The target was a peptidylprolyl isomerase from Cyclophyllidea.

Target sequence: MLLTLAVGLVCVAGLNAEKLKEVEVEILGVPCRKFVQKGDYVHVFYVGRLYESKKQFDSNVGGEPIRITVGGGQVIAGWEEGLVGTCEGERRRLRIPSSMGYGARGYGDLIPPDSDLEFDIEVVRIDKRKEEF

Starting nanobody, numbered sequentially along the chain: QVQLQESGGGLVQAGGSLRLSCAASGRNFFINIMGWYRQAPGKERELVATITIWGKTNYADSVRGRFTIARDNAKNTVYLQMNSLNPEDTAVYYCNARHLHLAVFREEDYWGQGTQVTVSS

The two are predicted to dock like this:
């Protein structure tokens, strides 16, 4: 990307993608009727990409939604944090720092070391957990 | 549900070559890793080669330098070029496809029915 020298110049100095420091949440959804709380079962479709390159490493779109328990250790930490408060029917884009994904180790040849991740997630159904003592 | 269809097996003389193919099909699906395993009679199934969606390969020591794995991501098809075959390569060769749900800590394995490779001396 080249800078124009006119008013409205886009600064090139920030073109390198900065590493994420925290989960960023962008809501791509509709008015909320029912929302995710810790302990709920949620049924999701997702697309996962490496944040910097945007290369897709995973998806279940077109198949069946996958059911997970939020807060149960079934998912990476960035999903645990980023899904709470999501409405049924909502799409979210989660930008997840590597420390809340696979960290410095990465995952084999699929996720390089120290990779920030990006997920588009659609919560298609929430089954509220009944709480009893 | 993903189904795997192998082809290309058969009988070949020692020193010869074969090329195996395996196509994955089904409803919209994602496969991060494909590979080939083999099982000789009375032995356990063993890894031959794997290839990731990025093209990174891994080979068993017994086939390194003789076999080449390749993948066509658009066709969800994996190939195994087998050169310099010897009788010890005789086995049923199984195609494997894996969907690693990386954010969710789940995986699914899919296996073909196998194709016989027989190397005569």
């Amino acid at each position: 990307m080249l800078l124009t020298l006119a008013v409205g110049l886009v600064c090139v100095a920030g073109l390198n993608a900065e590493k994420l420091k925290e989960v960023e949440v962008e809501i791509l959804g509709v008015p909320c009727r029912k929302f995710v709380q810790k302990g709920d079962y949620v049924h999701v479709f997702y697309v996962g990409r490496l944040y910097e390159s945007k290369k897709q490493f995973d998806s279940n779109v077109g198949g069946e939604p996958i059911r997970i328990t939020v807060g149960g250790g079934q998912v990476i930490a960035g999903w645990e944090e980023g899904l709470v408060g999501t409405c049924e029917g909502e799409r979210r884009r989660l930008r997840i720092p590597s420390s809340m994904g696979y960290g410095a180790r990465g995952y084999g040849d699929l996720i390089p070391p120290d990779s920030d991740l990006e997920f588009d997630i659609e919560v298609v159904r929430i089954d509220k957990r009944k709480e009893e003592f | 549900q993903v189904q795997l269809q192998e082809s290309g097996g058969g009988l070949v003389q020692a020193g010869g070559s074969l090329r195996l193919s395996c196509a994955a099909s089904g409803r919209n699906f994602f496969i991060n890793i494909m590979g080939w395993y083999r099982q000789a009679p009375g032995k356990e199934r063993e890894l031959v080669a794997t290839i990731t969606i990025w093209g990174k390969t891994n080979y068993a020591d017994s086939v390194r330098g003789r076999f080449t794995i390749a993948r066509d991501n658009a066709k969800n098809t994996v190939y195994l070029q087998m050169n310099s075959l010897n009788p010890e390569d005789t086995a049923v060769y199984y195609c494997n496809a894996r969907h690693l749900h990386l954010a969710v800590f789940r995986e699914e394995d899919y296996w073909g029915q196998g194709t016989q490779v027989t190397v005569s001396s």

All structures and effects on binding were computed rather than measured, and reflect how a structure prediction model judged the interface.

## Step 1: Leu102Arg

Leu102Arg, in CDR3, made the nanobody far less likely to bind, by the model. The leucine had packed against target Phe57, Tyr102, Tyr107, Leu110 and Ile111, whereas the arginine variant could not be placed with confidence. This aromatic and aliphatic pocket probably offered little to compensate a buried charge. The starting nanobody remained the working design.

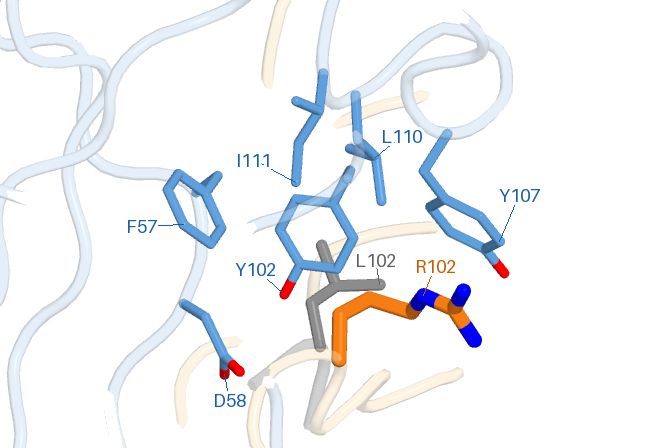
Leu102Arg near target Phe57, Tyr102, Tyr107, Leu110 and Ile111, with the old side chain in gray, the new one in orange and target residues in blue. In every panel, a dashed line is a polar contact in that particular model; the text goes by what most predictions agree on, which may be fewer bonds.

## Step 2: Val104Trp + Arg106Ser

The model rated Val104Trp + Arg106Ser, both in CDR3, much less likely to bind, and the pair was discarded. Val104 had rested on target Ile66, Ile68 and Trp79. Arg106 had lain against target Ile66 and hydrogen-bonded to Gln74 and the Arg67 backbone. No reliable complex emerged. Tryptophan may have been too bulky, or serine too short to reach those partners.

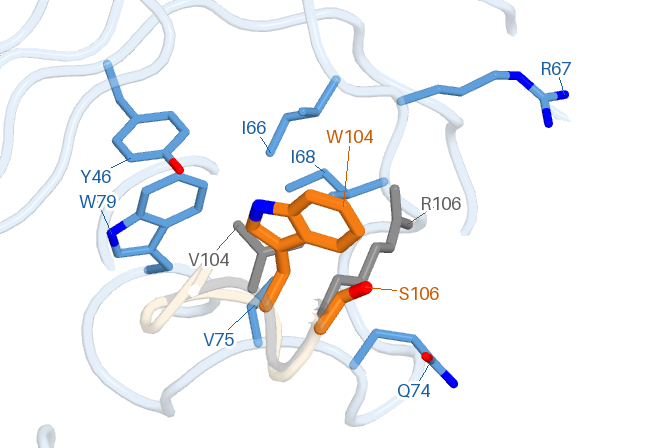
Val104Trp + Arg106Ser near target Ile66, Arg67, Ile68, Gln74 and Trp79.

## Step 3: Phe105Val

With Phe105Val in CDR3, predicted binding became far less likely, and the working design was unchanged. The ring had covered target Gln74, Val75, Ile76 and Tyr102, and without it the nanobody's position was uncertain. Valine is also hydrophobic, so this patch appeared to need the reach or flat face of the ring.

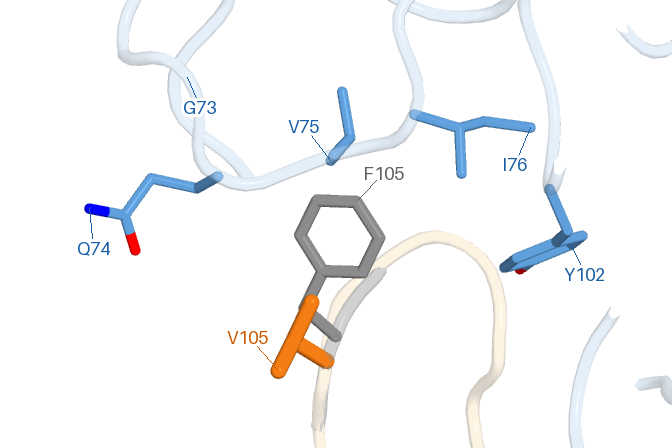
Phe105Val near target Gln74, Val75, Ile76 and Tyr102.

## Step 4: Asn28Ile + Val104Gln

Asn28Ile + Val104Gln left the nanobody much less likely to bind in the model and was not kept. Asn28, in CDR1, had touched target Gly62, but the variant had no dependable binding pose. A polar amide at binder position 104 plausibly suited target Ile66, Ile68 and Trp79 poorly, although the replacements were not tested separately.

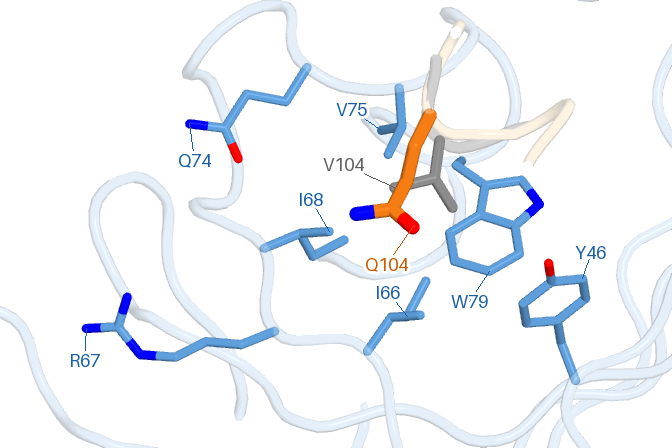
Val104Gln near target Ile66, Ile68 and Trp79.

## Step 5: Asn32Ser + Phe105Ala

By the model, Asn32Ser + Phe105Ala was far less likely to bind, so it was dropped. Asn32, in CDR1, had hydrogen-bonded to the backbone of target Phe57 and packed against Leu110. No trustworthy arrangement was found with the shorter side chains. Given step 3, removing the binder's Phe105 ring could have been enough, leaving the effect of serine unknown.

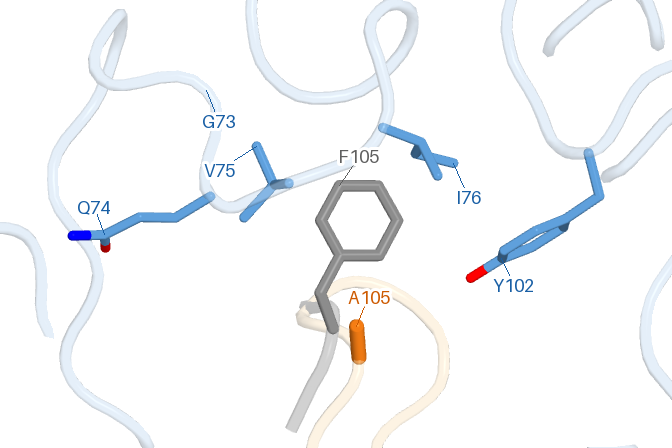
Phe105Ala near target Gln74, Val75, Ile76 and Tyr102.

## Step 6: Phe30Met + Val104Asp

Phe30Met + Val104Asp lowered the modelled likelihood of binding and was set aside. Phe30, in CDR1, had lain along target Gln56, Phe57 and Asp58; the new contacts could not be established. Aspartate would have brought a charge into the hydrophobic patch around target Trp79, a likely cost, but losing the CDR1 ring may also have mattered.

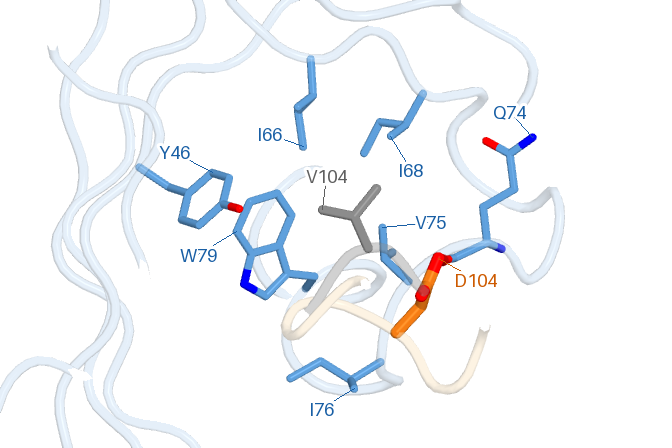
Val104Asp near target Ile66, Ile68 and Trp79.

## Step 7: Arg106Thr

Arg106Thr alone was less likely to bind, according to the model, and arginine was retained. The variant yielded no well-defined complex. Threonine was presumably too short to reproduce the hydrogen bonds to target Gln74 and the Arg67 backbone, which suggested that shortening this side chain had also contributed in step 2.

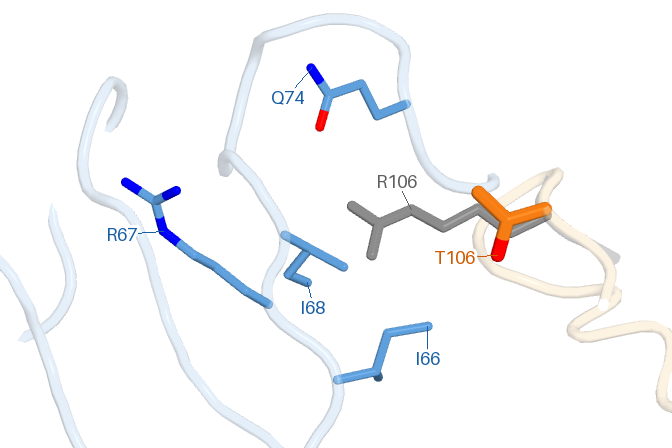
Arg106Thr near target Ile66, Arg67 and Gln74.

## Step 8: Trp54Tyr + Leu102Ile

Trp54Tyr + Leu102Ile made the nanobody more likely to bind, by the model, and became the working design. In CDR2, Tyr54 kept the tryptophan's packing against target Leu50, Lys55, Phe57 and Leu110 and its hydrogen bond to the Leu110 backbone, and also reached Gln56. Binder Ile102 occupied the same pocket as leucine, with the same main-chain bonds to target Asp58 and Tyr102.

Elsewhere, binder Phe105 gained target Gly73 and binder Asn28 moved from Gly62 to Gly63, while binder Phe30 left Gln56 and His99 lost its bond to the Ser59 backbone. Both replacements preserved side-chain character and may have refined the fit, but neither could be credited alone.

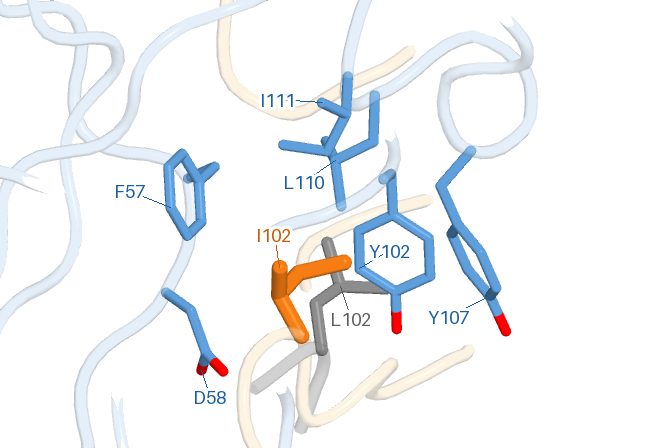
Leu102Ile near target Phe57, Asp58, Tyr102, Tyr107, Leu110 and Ile111.

## Step 9: Tyr54Thr + Ala103Gln

Binding was predicted to be far less likely with Tyr54Thr + Ala103Gln, which was not adopted. Ala103, in CDR3, had sat against target Ile76, Trp79 and Phe119, with a backbone-to-backbone hydrogen bond to Ile76. The model could not settle on a pose for the variant. Glutamine may have crowded this nonpolar recess, while threonine lacked the ring that had spanned target Leu50, Phe57 and Leu110.

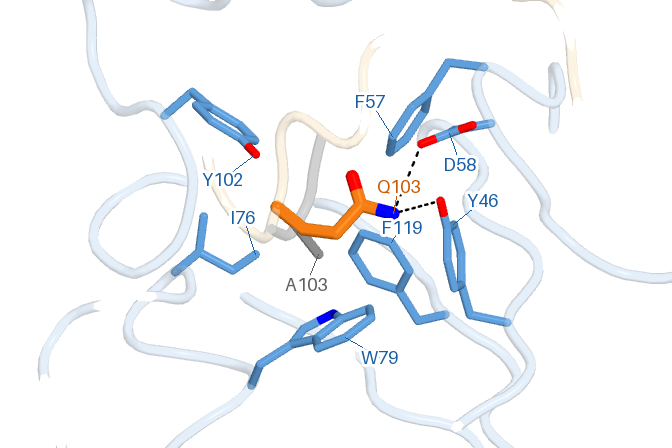
Ala103Gln near target Ile76, Trp79 and Phe119.

## Step 10: Thr52Tyr

The model found Thr52Tyr, in CDR2, less likely to bind, and threonine stayed. Tyrosine touched the same target residues, Asp109 and Leu110, but binder Tyr54 lost its hydrogen bond to the Leu110 backbone and binder Leu100 lost contact with Leu110. The larger ring seemed to disturb its neighbours, a cost apparently not offset by added packing at target Gly62 and Asp58.

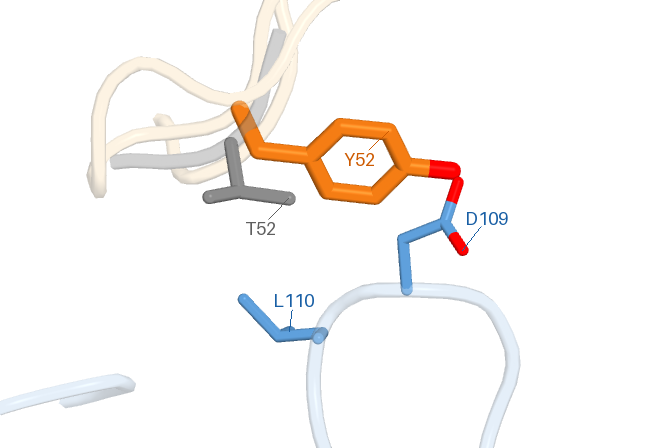
Thr52Tyr near target Asp109 and Leu110.

## Step 11: Phe105Gly + Glu107Asn

Phe105Gly + Glu107Asn, in CDR3, reduced the computed likelihood of binding and was rejected. Glycine made no lasting contact where phenylalanine had covered target Gly73 to Ile76. Binder Glu107 had hydrogen-bonded to target Tyr107, which asparagine only grazed, and binder Leu100 also lost that tyrosine. New CDR1 contacts, including a salt bridge from binder Arg27 to target Glu64, evidently did not compensate.

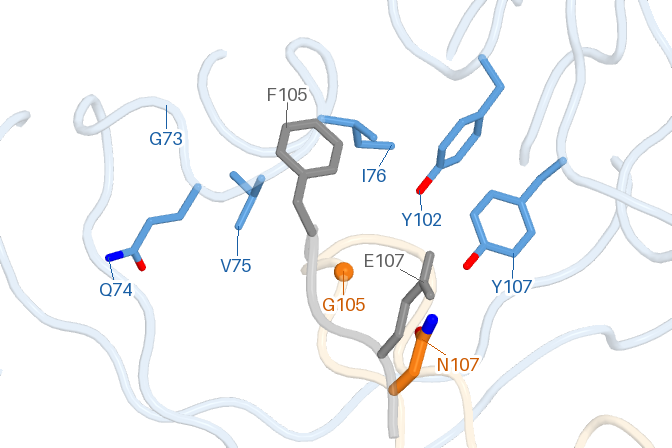
Phe105Gly + Glu107Asn near target Gly73, Gln74, Val75, Ile76 and Tyr107.

## Step 12: Val104Met

With Val104Met, the nanobody was more likely to bind, by the model, and this replacement joined the working design. Methionine kept target Ile66, Ile68 and Trp79 and exchanged Val75 for Tyr46, while binder His101 lost its hydrogen bond to Tyr46. A longer, flexible, nonpolar chain probably filled the patch better, without the bulk of tryptophan or the polarity of glutamine and aspartate.

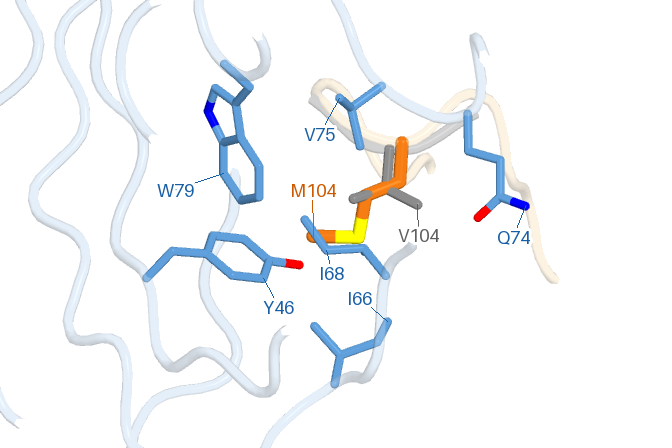
Val104Met near target Tyr46, Ile66, Ile68, Val75 and Trp79.

## Step 13: Phe30Tyr + Ile102Leu

Phe30Tyr + Ile102Leu was judged much less likely to bind by the model and was not carried forward. Binder Tyr30 still packed against target Phe57, Asp58 and Ser59 and added a hydrogen bond to Gln56. The restored leucine kept the pocket contacts but lacked the main-chain bond to target Asp58. These small differences did not explain so large a decline.

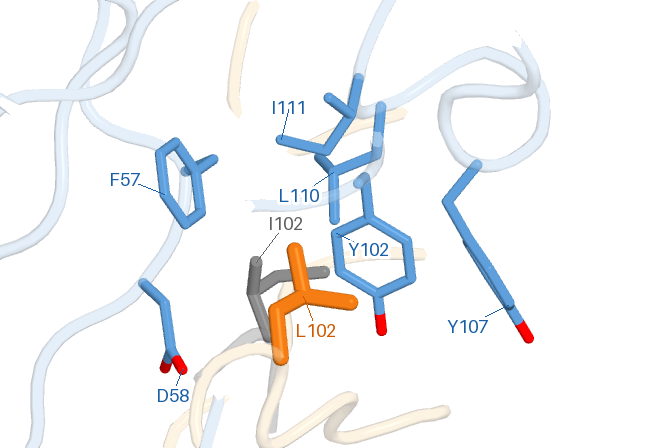
Ile102Leu near target Phe57, Asp58, Tyr102, Tyr107, Leu110 and Ile111.

## Step 14: Tyr54Trp + Lys56Asn

Tyr54Trp + Lys56Asn, in CDR2, was less likely to bind in the model, leaving the working design as it was. Tryptophan packed much as tyrosine had, but bonded to the backbone of target Gln56 instead of Leu110. Binder Lys56 had formed a salt bridge with target Asp109, whereas the shorter, neutral asparagine found no stable partner. Losing that charge pair was a plausible cause, though it was not isolated.

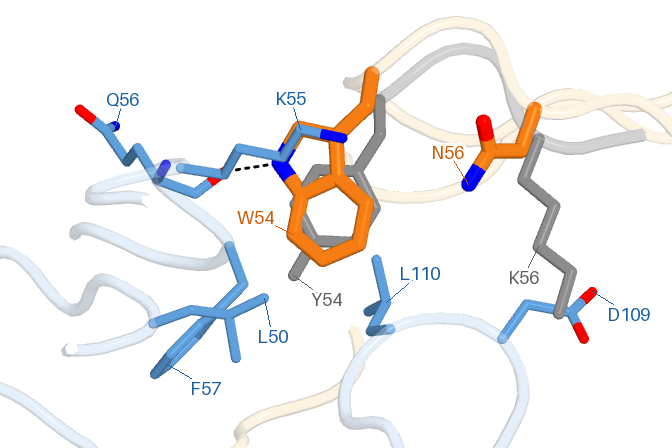
Tyr54Trp + Lys56Asn near target Gln56, Phe57, Asp109 and Leu110.

## Step 15: Leu100Ile + His101Ala

The model rated Leu100Ile + His101Ala, in CDR3, more likely to bind, and both entered the working design. Isoleucine packed against target Tyr107 and Leu110, as leucine had. His101 had by then only brushed target Tyr46, Asp58 and Ile66, and alanine merely grazed Asp58. Binder Ile102 lost its main-chain bond to Asp58, and binder Arg106 left Ile66. The contacts did not account for the gain, although removing an underused histidine may have eased crowding.

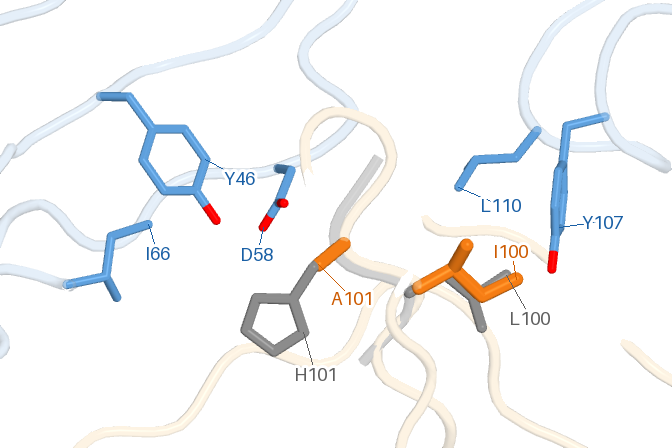
Leu100Ile + His101Ala near target Tyr46, Asp58, Ile66, Tyr107 and Leu110.

## Step 16: Asn32His + Phe105Val

Asn32His + Phe105Val made predicted binding far less likely and was discarded. The variant had no credible pose, so it was unclear whether histidine could keep asparagine's bond to the backbone of target Phe57. Valine again removed the ring from target Gln74, Val75, Ile76 and Tyr102, which in step 3 had been enough for a similar result.

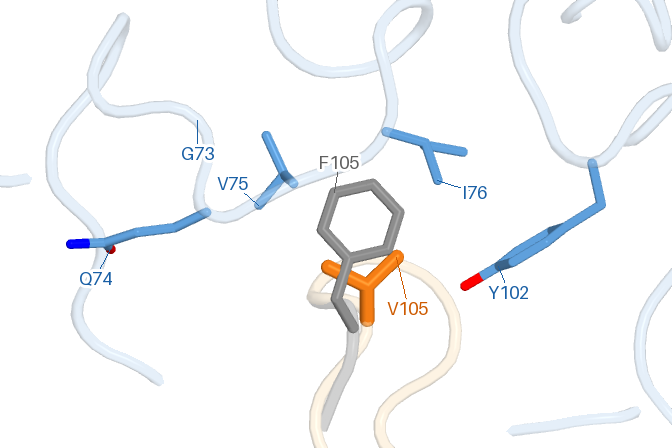
Phe105Val near target Gln74, Val75, Ile76 and Tyr102.

## Final design

The best design carried Trp54Tyr + Leu100Ile + His101Ala + Leu102Ile + Val104Met. By the model, it was far more likely to bind than the starting nanobody, and its interface was predicted with confidence.

Final sequence: QVQLQESGGGLVQAGGSLRLSCAASGRNFFINIMGWYRQAPGKERELVATITIYGKTNYADSVRGRFTIARDNAKNTVYLQMNSLNPEDTAVYYCNARHIAIAMFREEDYWGQGTQVTVSS

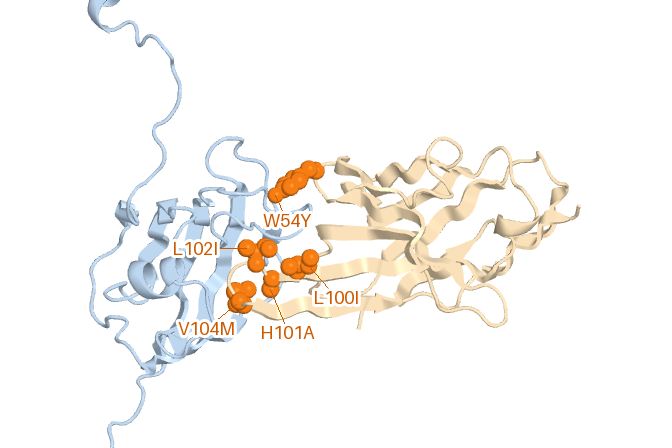
The final complex, with the target in pale blue, the binder in pale orange and side chains that differ from the start as orange spheres.

## What the predictions favored

The predictions favored a hydrophobic CDR3 core at binder positions 102 to 105. Position 102 suited a branched aliphatic residue in the pocket bounded by target Phe57, Tyr102 and Leu110. Position 103 stayed small against target Ile76, Trp79 and Phe119. Methionine was preferred at 104, beside target Tyr46, Ile66 and Trp79, and phenylalanine at 105, over target Gln74 to Ile76.

Around this core, the favored design had an aromatic residue at binder position 54, a compact one at 52, an aliphatic one at 100 and alanine at 101. Binder Asn32, Lys56 and Glu107 supplied polar links to the target's Phe57 backbone, Asp109 and Tyr107, respectively, though none was tested alone.

Single replacements argued against arginine at binder position 102, a smaller side chain at 105, bulk at 52 and shortening Arg106, although that arginine had no clear contact in the final model. Paired replacements suggested, less firmly, avoiding polar or very bulky residues at 104 and a large polar residue at 103.